# Mutating a minibinder against a dienelactone hydrolase domain protein

The target was a dienelactone hydrolase domain-containing protein from the leotiomyceta fungi, and the sequence used may represent a single domain. Its binding site combined a helical surface with neighboring strands and loops.

Target sequence: MPGQDDYLAKPSGECCLKGSIHEGEGRGRFETVSGMNTYITSPKEGTANGNIVLYFPDVWGFFPNGFLIMDGFADAGYQVLGPDYFRGDPVWKHRKDRNDNSDPNFDYEAWKVKHITFADEAVPKWVTEVKSKFGNSDTKYACVG

Starting binder, 70 residues: DSDGDYFFYVAVIVNNEILLVARADVDDDGVEFTPVKGKGTVEVEEKDDYYVLTITTKKGEVEVEVYVKN

Predicted complex (target, then binder):
């Protein structure tokens, strides 16, 4: 788990670390795309390959390594976009790990149905807008989940 | 007993056209794909380490390999 130690050992203060985990960890930025907060990280000048990576997070959202993973694809030349279809409520807000059932008030199945209901409608619209705003007729797409 | 069920999305875009957006639901028994946007029909074949999605349109077929990590 060497990447997690690096992630947690950043020199910024405790409050900055919390902010970095949720809204600005990594070198990209957040922008609203199709009504969803979207992490956008771009290849460095002169290194772009002209293609796009769509990062569709699992139930853990961007935690712990999502921003680093997305930045890695950008370093390889891809324009990267990752939508927060959990709207700031990924499962790590409720569980410290996959087997954590310590919160008797957290109903995972209800949580899942809520987010699926939203995302099933939102993600297709998001994909359409990303293609329109960031892509062109020559763009190739990959997705990572 | 599955305590690690989760989901994510996949999209297939070919020649600047969205052929498929689907939700992948993962559990102990495998992955189930639910189309939420797309053209044509989608067939899913499970292989040893991945899934093959065959998207059939009036212009032809597109095959996509989907790798799911546990």
């Amino acid at each position: 788990m060497p990447g997690q130690d690096d992630y947690l050992a950043k020199p910024s203060g405790e409050c900055c670390l919390k902010g970095s985990i949720h809204e600005g960890e990594g070198r990209g930025r957040f922008e609203t795309v199709s009504g969803m907060n979207t992490y956008i990280t771009s290849p460095k000048e002169g290194t772009a390959n002209g293609n796009i990576v769509l990062y569709f997070p699992d139930v853990w959202g961007f935690f712990p390594n999502g921003f680093l993973i997305m930045d890695g694809f950008a370093d390889a030349g891809y324009q990267v976009l990752g939508p927060d279809y959990f709207r700031g409520d990924p499962v790590w807000k409720h569980r410290k790990d996959r087997n954590d059932n310590s919160d008797p008030n957290f109903d995972y199945e209800a949580w899942k149905v809520k987010h699926i209901t939203f995302a099933d409608e939102a993600v297709p619209k998001w994909v359409t807008e990303v293609k329109s705003k960031f892509g062109n007729s020559d763009t190739k797409y990959a997705c990572v989940g | 007993d599955s305590d690690g069920d989760y989901f994510f999305y996949v999209a297939v875009i070919v020649n600047n056209e969205i052929l498929l957006v689907a939700r992948a639901d993962v559990d102990d028994d495998g992955v189930e794909f639910t189309p939420v946007k797309g053209k044509g029909t989608v067939e899913v074949e499970e292989k040893d380490d991945y899934y093959v999605l065959t998207i059939t349109t009036k212009k032809g077929e597109v095959e996509v390999e989907v790798y799911v990590k546990n």

In the starting model, the binder's first strand laid F7 against target V59, F86, K112 and I116, while binder Y9 rested on target F56 and Y85 and hydrogen-bonded to target D120. From the binder's second strand, I18 and V21 met the helical surface, and R23 formed a salt bridge with target D120.

All structures described here, and all gains, losses and unchanged outcomes, were computed rather than measured. Each variant was made by mutating the best binder so far, called the incumbent, and was compared with it.

## Variant 1: E63V

Per the model, E63V probably did not alter affinity for the target. Position 63, in the sixth strand, made no lasting target contact as either glutamate or valine. The binder shifted on the target, but the starting design remained the incumbent.

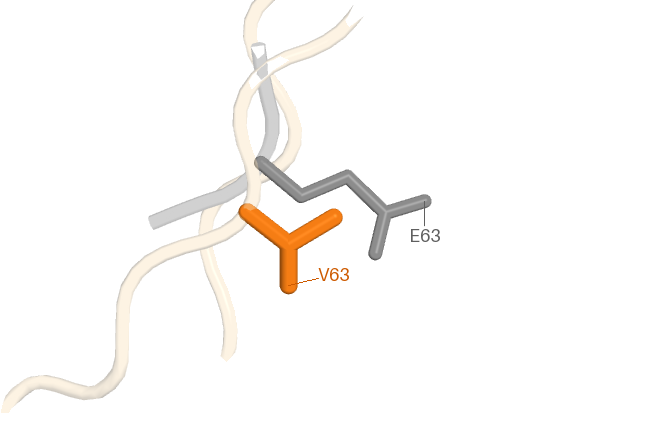
Binder mutation E63V, with the old side chain gray and the new one orange; target residues, blue in close-ups, are too distant to appear here. Only one of the repeated predictions is pictured each time, with dashes for its possible hydrogen bonds; the text counts only contacts that most of the models share.

## Variant 2: D3E and K37F

D3E and K37F together were predicted to have little effect on binding. Binder loop residue D3 had only grazed target R95 and R98, and the longer glutamate found no steady partner. In the third strand, phenylalanine at position 37 lay against target P124 as lysine had. Binder V21 lost contact with target V127, and neither mutation was kept.

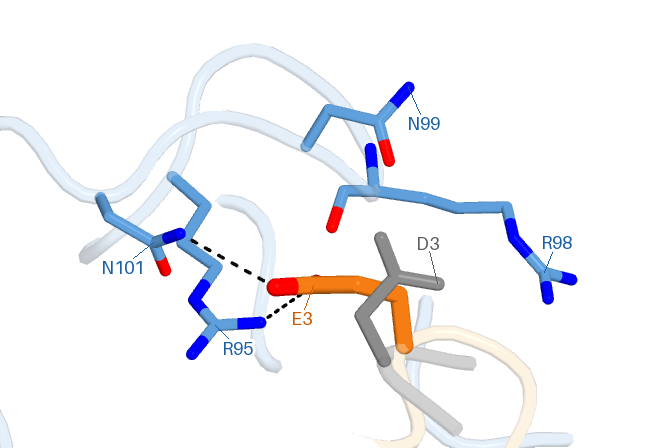
Binder mutation D3E near target R95, R98, N99 and N101.

## Variant 3: G4Q, F7I and Y9H

With G4Q, F7I and Y9H, the complex was predicted to form less readily. The new loop glutamine reached target W60 and Y108, but isoleucine at position 7 gave up target V59 and F86. Histidine at position 9 still hydrogen-bonded to the side chain of target D120, yet lost that residue's backbone and target Y85. The binder also moved, and its Y6 left target D58 and V59. Poorer aromatic packing along the first strand was a plausible cause, though no single mutation could be blamed. The incumbent stood.

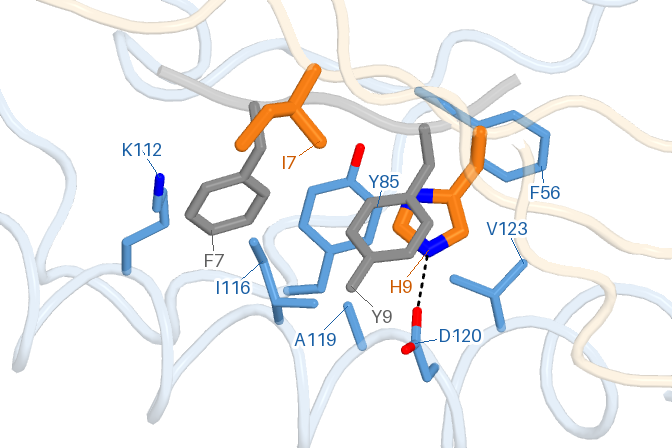
Binder mutations Y9H and F7I among target F56, Y85, K112, I116 and D120, with the old binder superimposed on the new pose.

## Variant 4: V36I

Incorporating V36I was not expected to alter affinity appreciably. Valine and isoleucine at this third-strand position both rested on target D120 and P124, so the extra carbon reached nothing new. The starting design was retained.

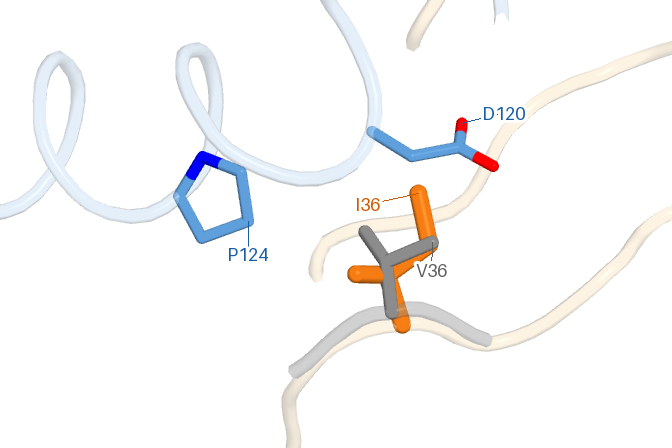
Binder mutation V36I beside target D120 and P124.

## Variant 5: D1S, F8E and V36I

According to the model, D1S, F8E and V36I together probably boosted affinity. Position 1 had no stable target contact before or after. Glutamate at position 8, like phenylalanine, only brushed target F56, P57, D58, Y85 and G145, and position 36 kept its partners. The contacts therefore did not explain the gain. Since V36I alone had been neutral, the benefit presumably involved one or both of the other mutations. All three entered the new incumbent.

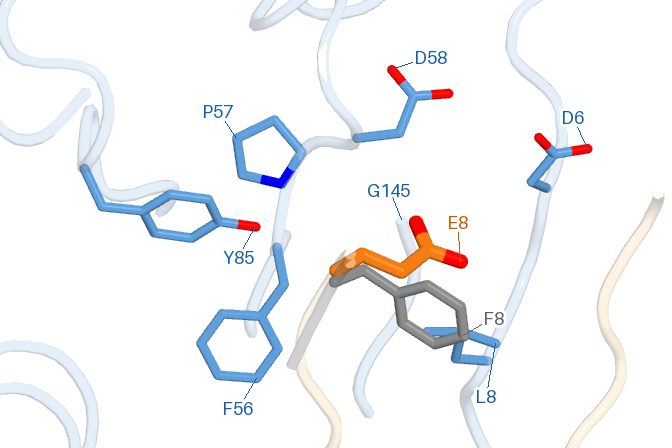
Binder mutation F8E near target F56, P57, D58, Y85 and G145.

## Variant 6: F7W, V21I and I36H

F7W, V21I and I36H weakened predicted binding. Tryptophan at position 7 gained target W111 but lost target H115, which phenylalanine touched in the incumbent. Isoleucine at position 21 preserved the contacts with target P124 and V127, while histidine at position 36 traded packing against target P124 for a hydrogen bond to target D120. The binder shifted, and its A11 left target V127. The larger side chains may have disturbed the fit collectively, and none was kept.

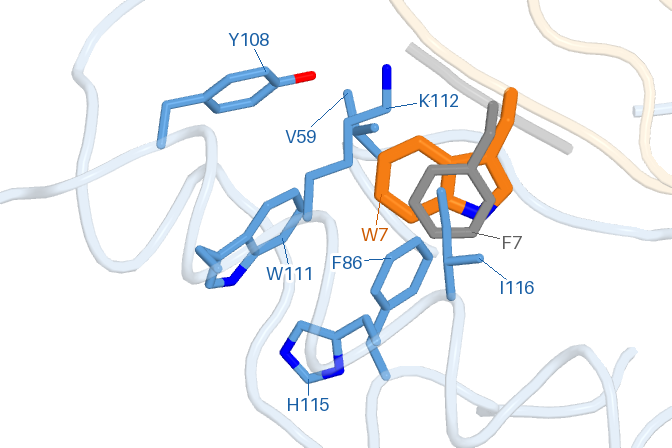
Binder mutation F7W among target V59, F86, W111, K112, H115 and I116.

## Variant 7: F7V, I13W and V68I

Upon introduction of F7V, I13W and V68I, the modelled complex formed far less readily. In the incumbent, binder F7 lay among target V59, F86, K112, H115 and I116, binder I13 touched target Y141, and binder loop residue V68 had no steady partner. The variant could not be placed reliably, so its contacts were unknown. Lost packing at position 7 or crowding at position 13 could have contributed. It was discarded.

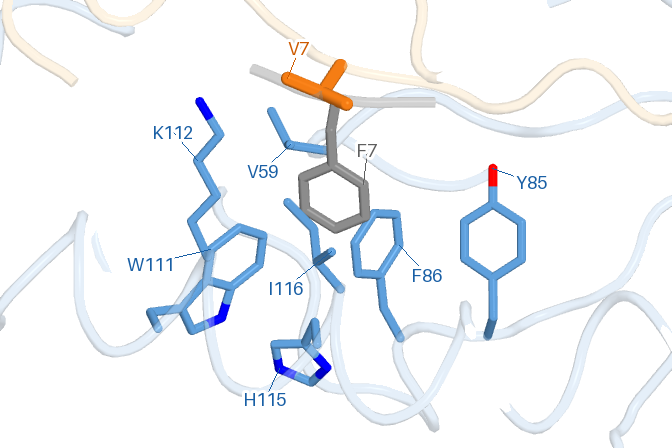
Binder mutation F7V with target V59, F86, K112, H115 and I116.

## Variant 8: F7L, E8V and I36V

Incorporating F7L, E8V and I36V was expected to reduce affinity. Leucine at position 7 held target V59, K112 and I116 but lost the rings of target F86 and H115. Valine at position 8 met target G145, and position 36 kept its contacts. As the binder shifted, its N16 settled against target K131, its D25 formed a salt bridge with target K112, and its V21 left target V127. Losing the phenylalanine was again a reasonable but unisolated explanation. The incumbent was unchanged.

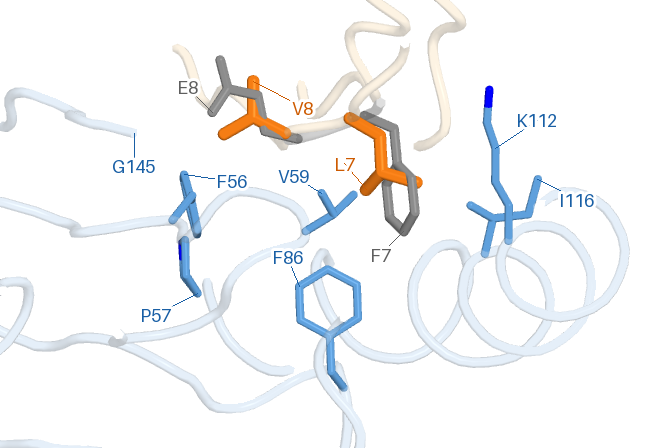
Binder mutations F7L and E8V with target F56, V59, F86, K112, I116 and G145.

## Variant 9: V64L

Per the model, V64L probably lowered affinity. Neither side chain at this sixth-strand position contacted the target steadily, and the only change was a new contact between binder I13 and target K131. The contacts did not account for the loss, and valine was retained.

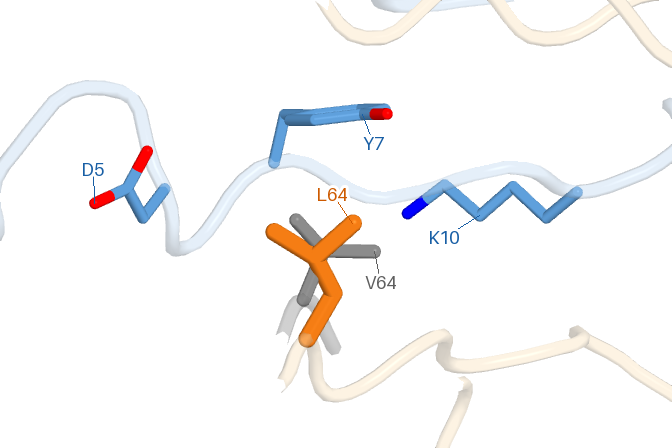
Binder mutation V64L near target D5, Y7 and K10.

## Variant 10: V14D

V14D improved predicted binding. Neither valine nor aspartate at this first-strand position had a lasting target partner, so direct contacts offered no explanation. Longer-range attraction to nearby target K10 was one untested possibility. The variant became the incumbent.

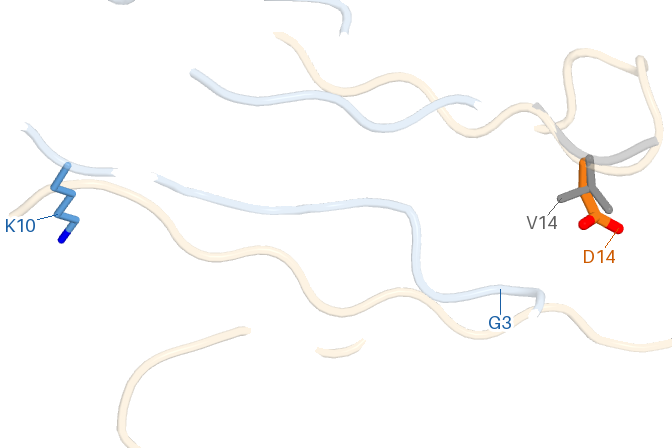
Binder mutation V14D near target G3 and K10.

## Variant 11: E8F

Upon E8F, the complex was computed to form less readily. The restored phenylalanine skimmed target F56, P57, D58 and Y85 as glutamate had, but no longer reached target G145. So marginal a difference hardly explained the result. The comparison nevertheless showed that the model preferred glutamate in this background, and the incumbent kept it.

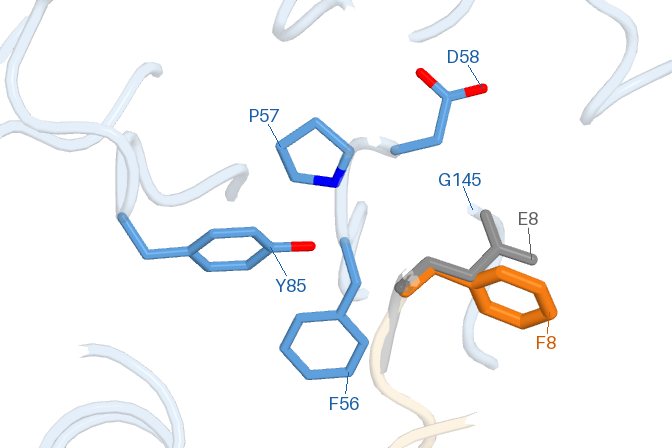
Binder mutation E8F near target F56, P57, D58, Y85 and G145.

## Variant 12: R23P

Incorporating R23P was predicted to reduce affinity sharply. The arginine had lain against target I116 and paired with target D120, whereas the variant had no dependable placement. Proline cannot form that salt bridge, and it also lacks the backbone NH used in strand pairing. The damage could thus have involved the interface, the binder's second strand, or both. Arginine stayed.

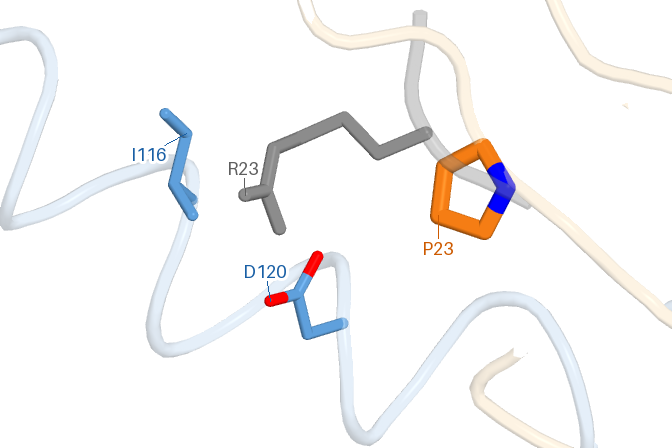
Binder mutation R23P beside target I116 and D120, with the variant superimposed on the earlier design's pose.

## Variant 13: F7H and I18A

In the model, F7H and I18A probably lowered affinity. Histidine at position 7 retained target V59, F86 and I116 but lost target K112 and H115. Binder I18 had covered target V127, T128 and K131, whereas alanine scarcely reached V127 and K131. Binder N16 also rearranged its contacts around target K131, and binder V10 left target C143. Both mutations plausibly reduced nonpolar packing, and neither was carried forward.

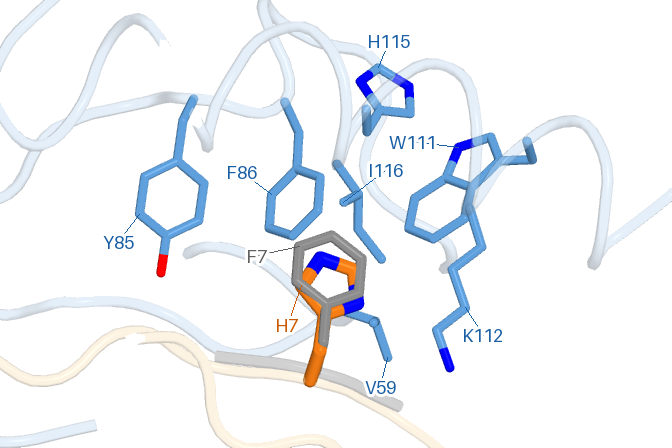
Binder mutation F7H among target V59, F86, K112, H115 and I116.

## Variant 14: R23M and E65V

R23M and E65V greatly weakened predicted binding. No reliable bound arrangement emerged. Binder E65, in the sixth strand, had made no steady target contact, which directed suspicion toward position 23. Methionine suits a strand but has no charge to pair with target D120, so a lost salt bridge would fit both this result and that of R23P. A contribution from E65V could not be excluded, and the incumbent stood.

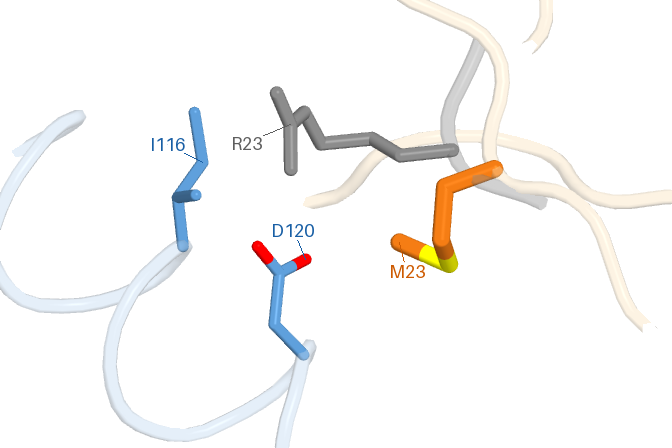
Binder mutation R23M beside target I116 and D120, with the variant overlaid on the earlier design's pose.

## Variant 15: V64A

Upon V64A, the modelled complex formed about as readily as before. Alanine, like valine, made no persistent target contact. Taken with V64L, this suggested that position 64 tolerated a smaller side chain better than a larger one. The mutation was not adopted.

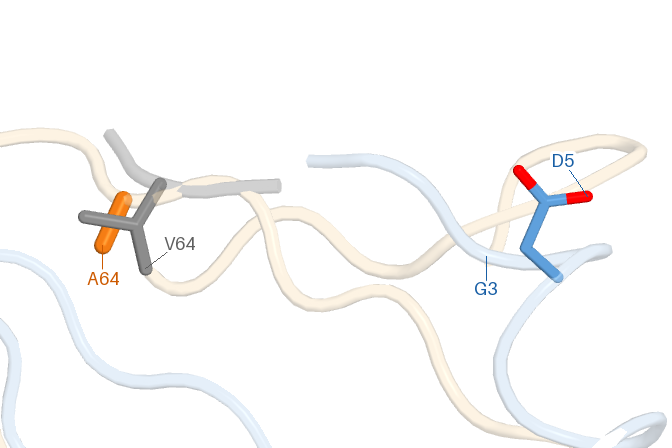
Binder mutation V64A near target G3 and D5.

## Variant 16: S2P and E8F

Incorporating S2P and E8F was expected to boost affinity. Serine at position 2 had only grazed target Y108 and E109, whereas proline settled against target V59 and W60. Phenylalanine at position 8 again made only glancing contacts. Because E8F alone had been unfavorable in the same incumbent, the gain pointed to S2P, whose rigid, nonpolar ring may have anchored the terminal loop on this hydrophobic patch. Both mutations passed into the new incumbent.

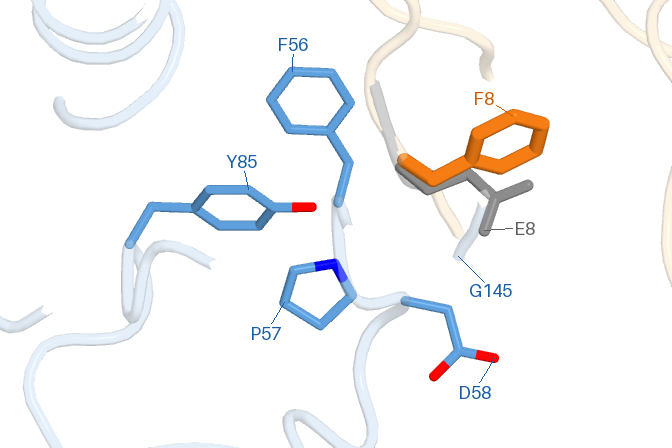
Binder mutation E8F with target F56, P57, D58, Y85 and G145.

## Variant 17: S1Y and P2L

Per the model, S1Y and P2L probably lowered affinity by a large margin. Tyrosine at position 1 leaned on target R98, which serine had merely brushed. Leucine at position 2, however, left target V59 and W60 and only grazed target R98. This suggested that proline's shape mattered beyond its hydrophobicity, although the tyrosine might also have redirected the loop. The variant was rejected.

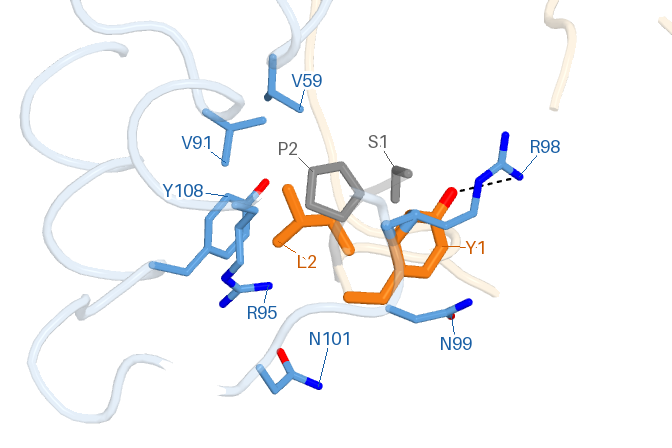
Binder mutations S1Y and P2L near target V59, R95, R98 and Y108, with the old binder superimposed on the new pose.

## Variant 18: A22V

A22V had essentially no effect on predicted binding. Neither residue at this second-strand position engaged the target steadily. Elsewhere, binder D5 gained packing with target Y108 and binder K37 hydrogen-bonded to target T128, while binder V10 and V21 lost target C143 and V127, respectively. The incumbent was retained.

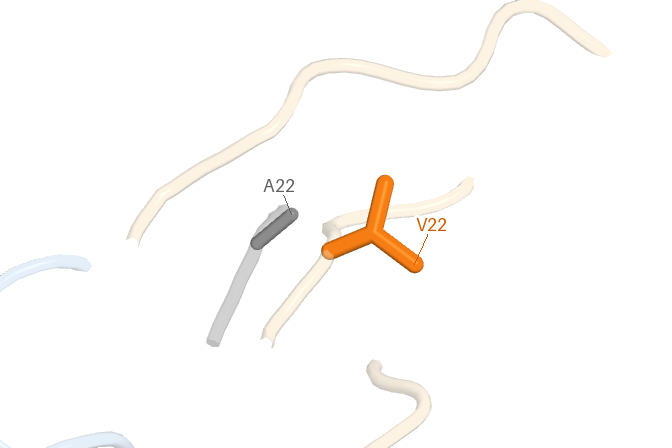
Binder mutation A22V, with no target residue near enough to be drawn.

## The final design: D1S, S2P, V14D and V36I

Variant 16 was the best design overall. It carried D1S, S2P, V14D and V36I, with position 8 returned to its original phenylalanine. Its predicted binding was far better than that of the starting design, and its interface was modelled with confidence.

Final sequence: SPDGDYFFYVAVIDNNEILLVARADVDDDGVEFTPIKGKGTVEVEEKDDYYVLTITTKKGEVEVEVYVKN

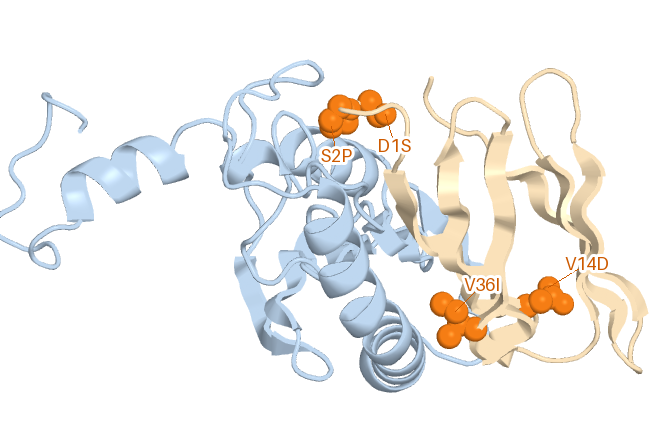
The whole final complex, with the target pale blue, the binder pale orange and the side chains that differ from the start shown as orange spheres.

## What this target wants from a binder

The predictions favored an aromatic first strand. Binder F7 lay among target V59, F86, K112 and I116, binder Y6 covered target D58 and V59, and binder Y9 combined ring packing with hydrogen bonds to target D120. Every variant that replaced F7 fared worse, although each also carried other mutations. The predictions likewise favored arginine at binder position 23, opposite target D120, and aliphatic side chains at binder positions 18, 21 and 36 along the helical surface.

At the edges, the model preferred proline at binder position 2, against target V59 and W60, and aspartate at binder position 14. Glutamate outperformed phenylalanine at binder position 8 when compared directly, but was never tested alongside the proline.

The changes to avoid, by these predictions, were removing the positive charge at binder position 23, replacing the rings at positions 7 and 9, trimming position 18, placing leucine at position 64, and drawing the terminal loop away from its hydrophobic patch. Most of these warnings came from combined mutations and were correspondingly less certain.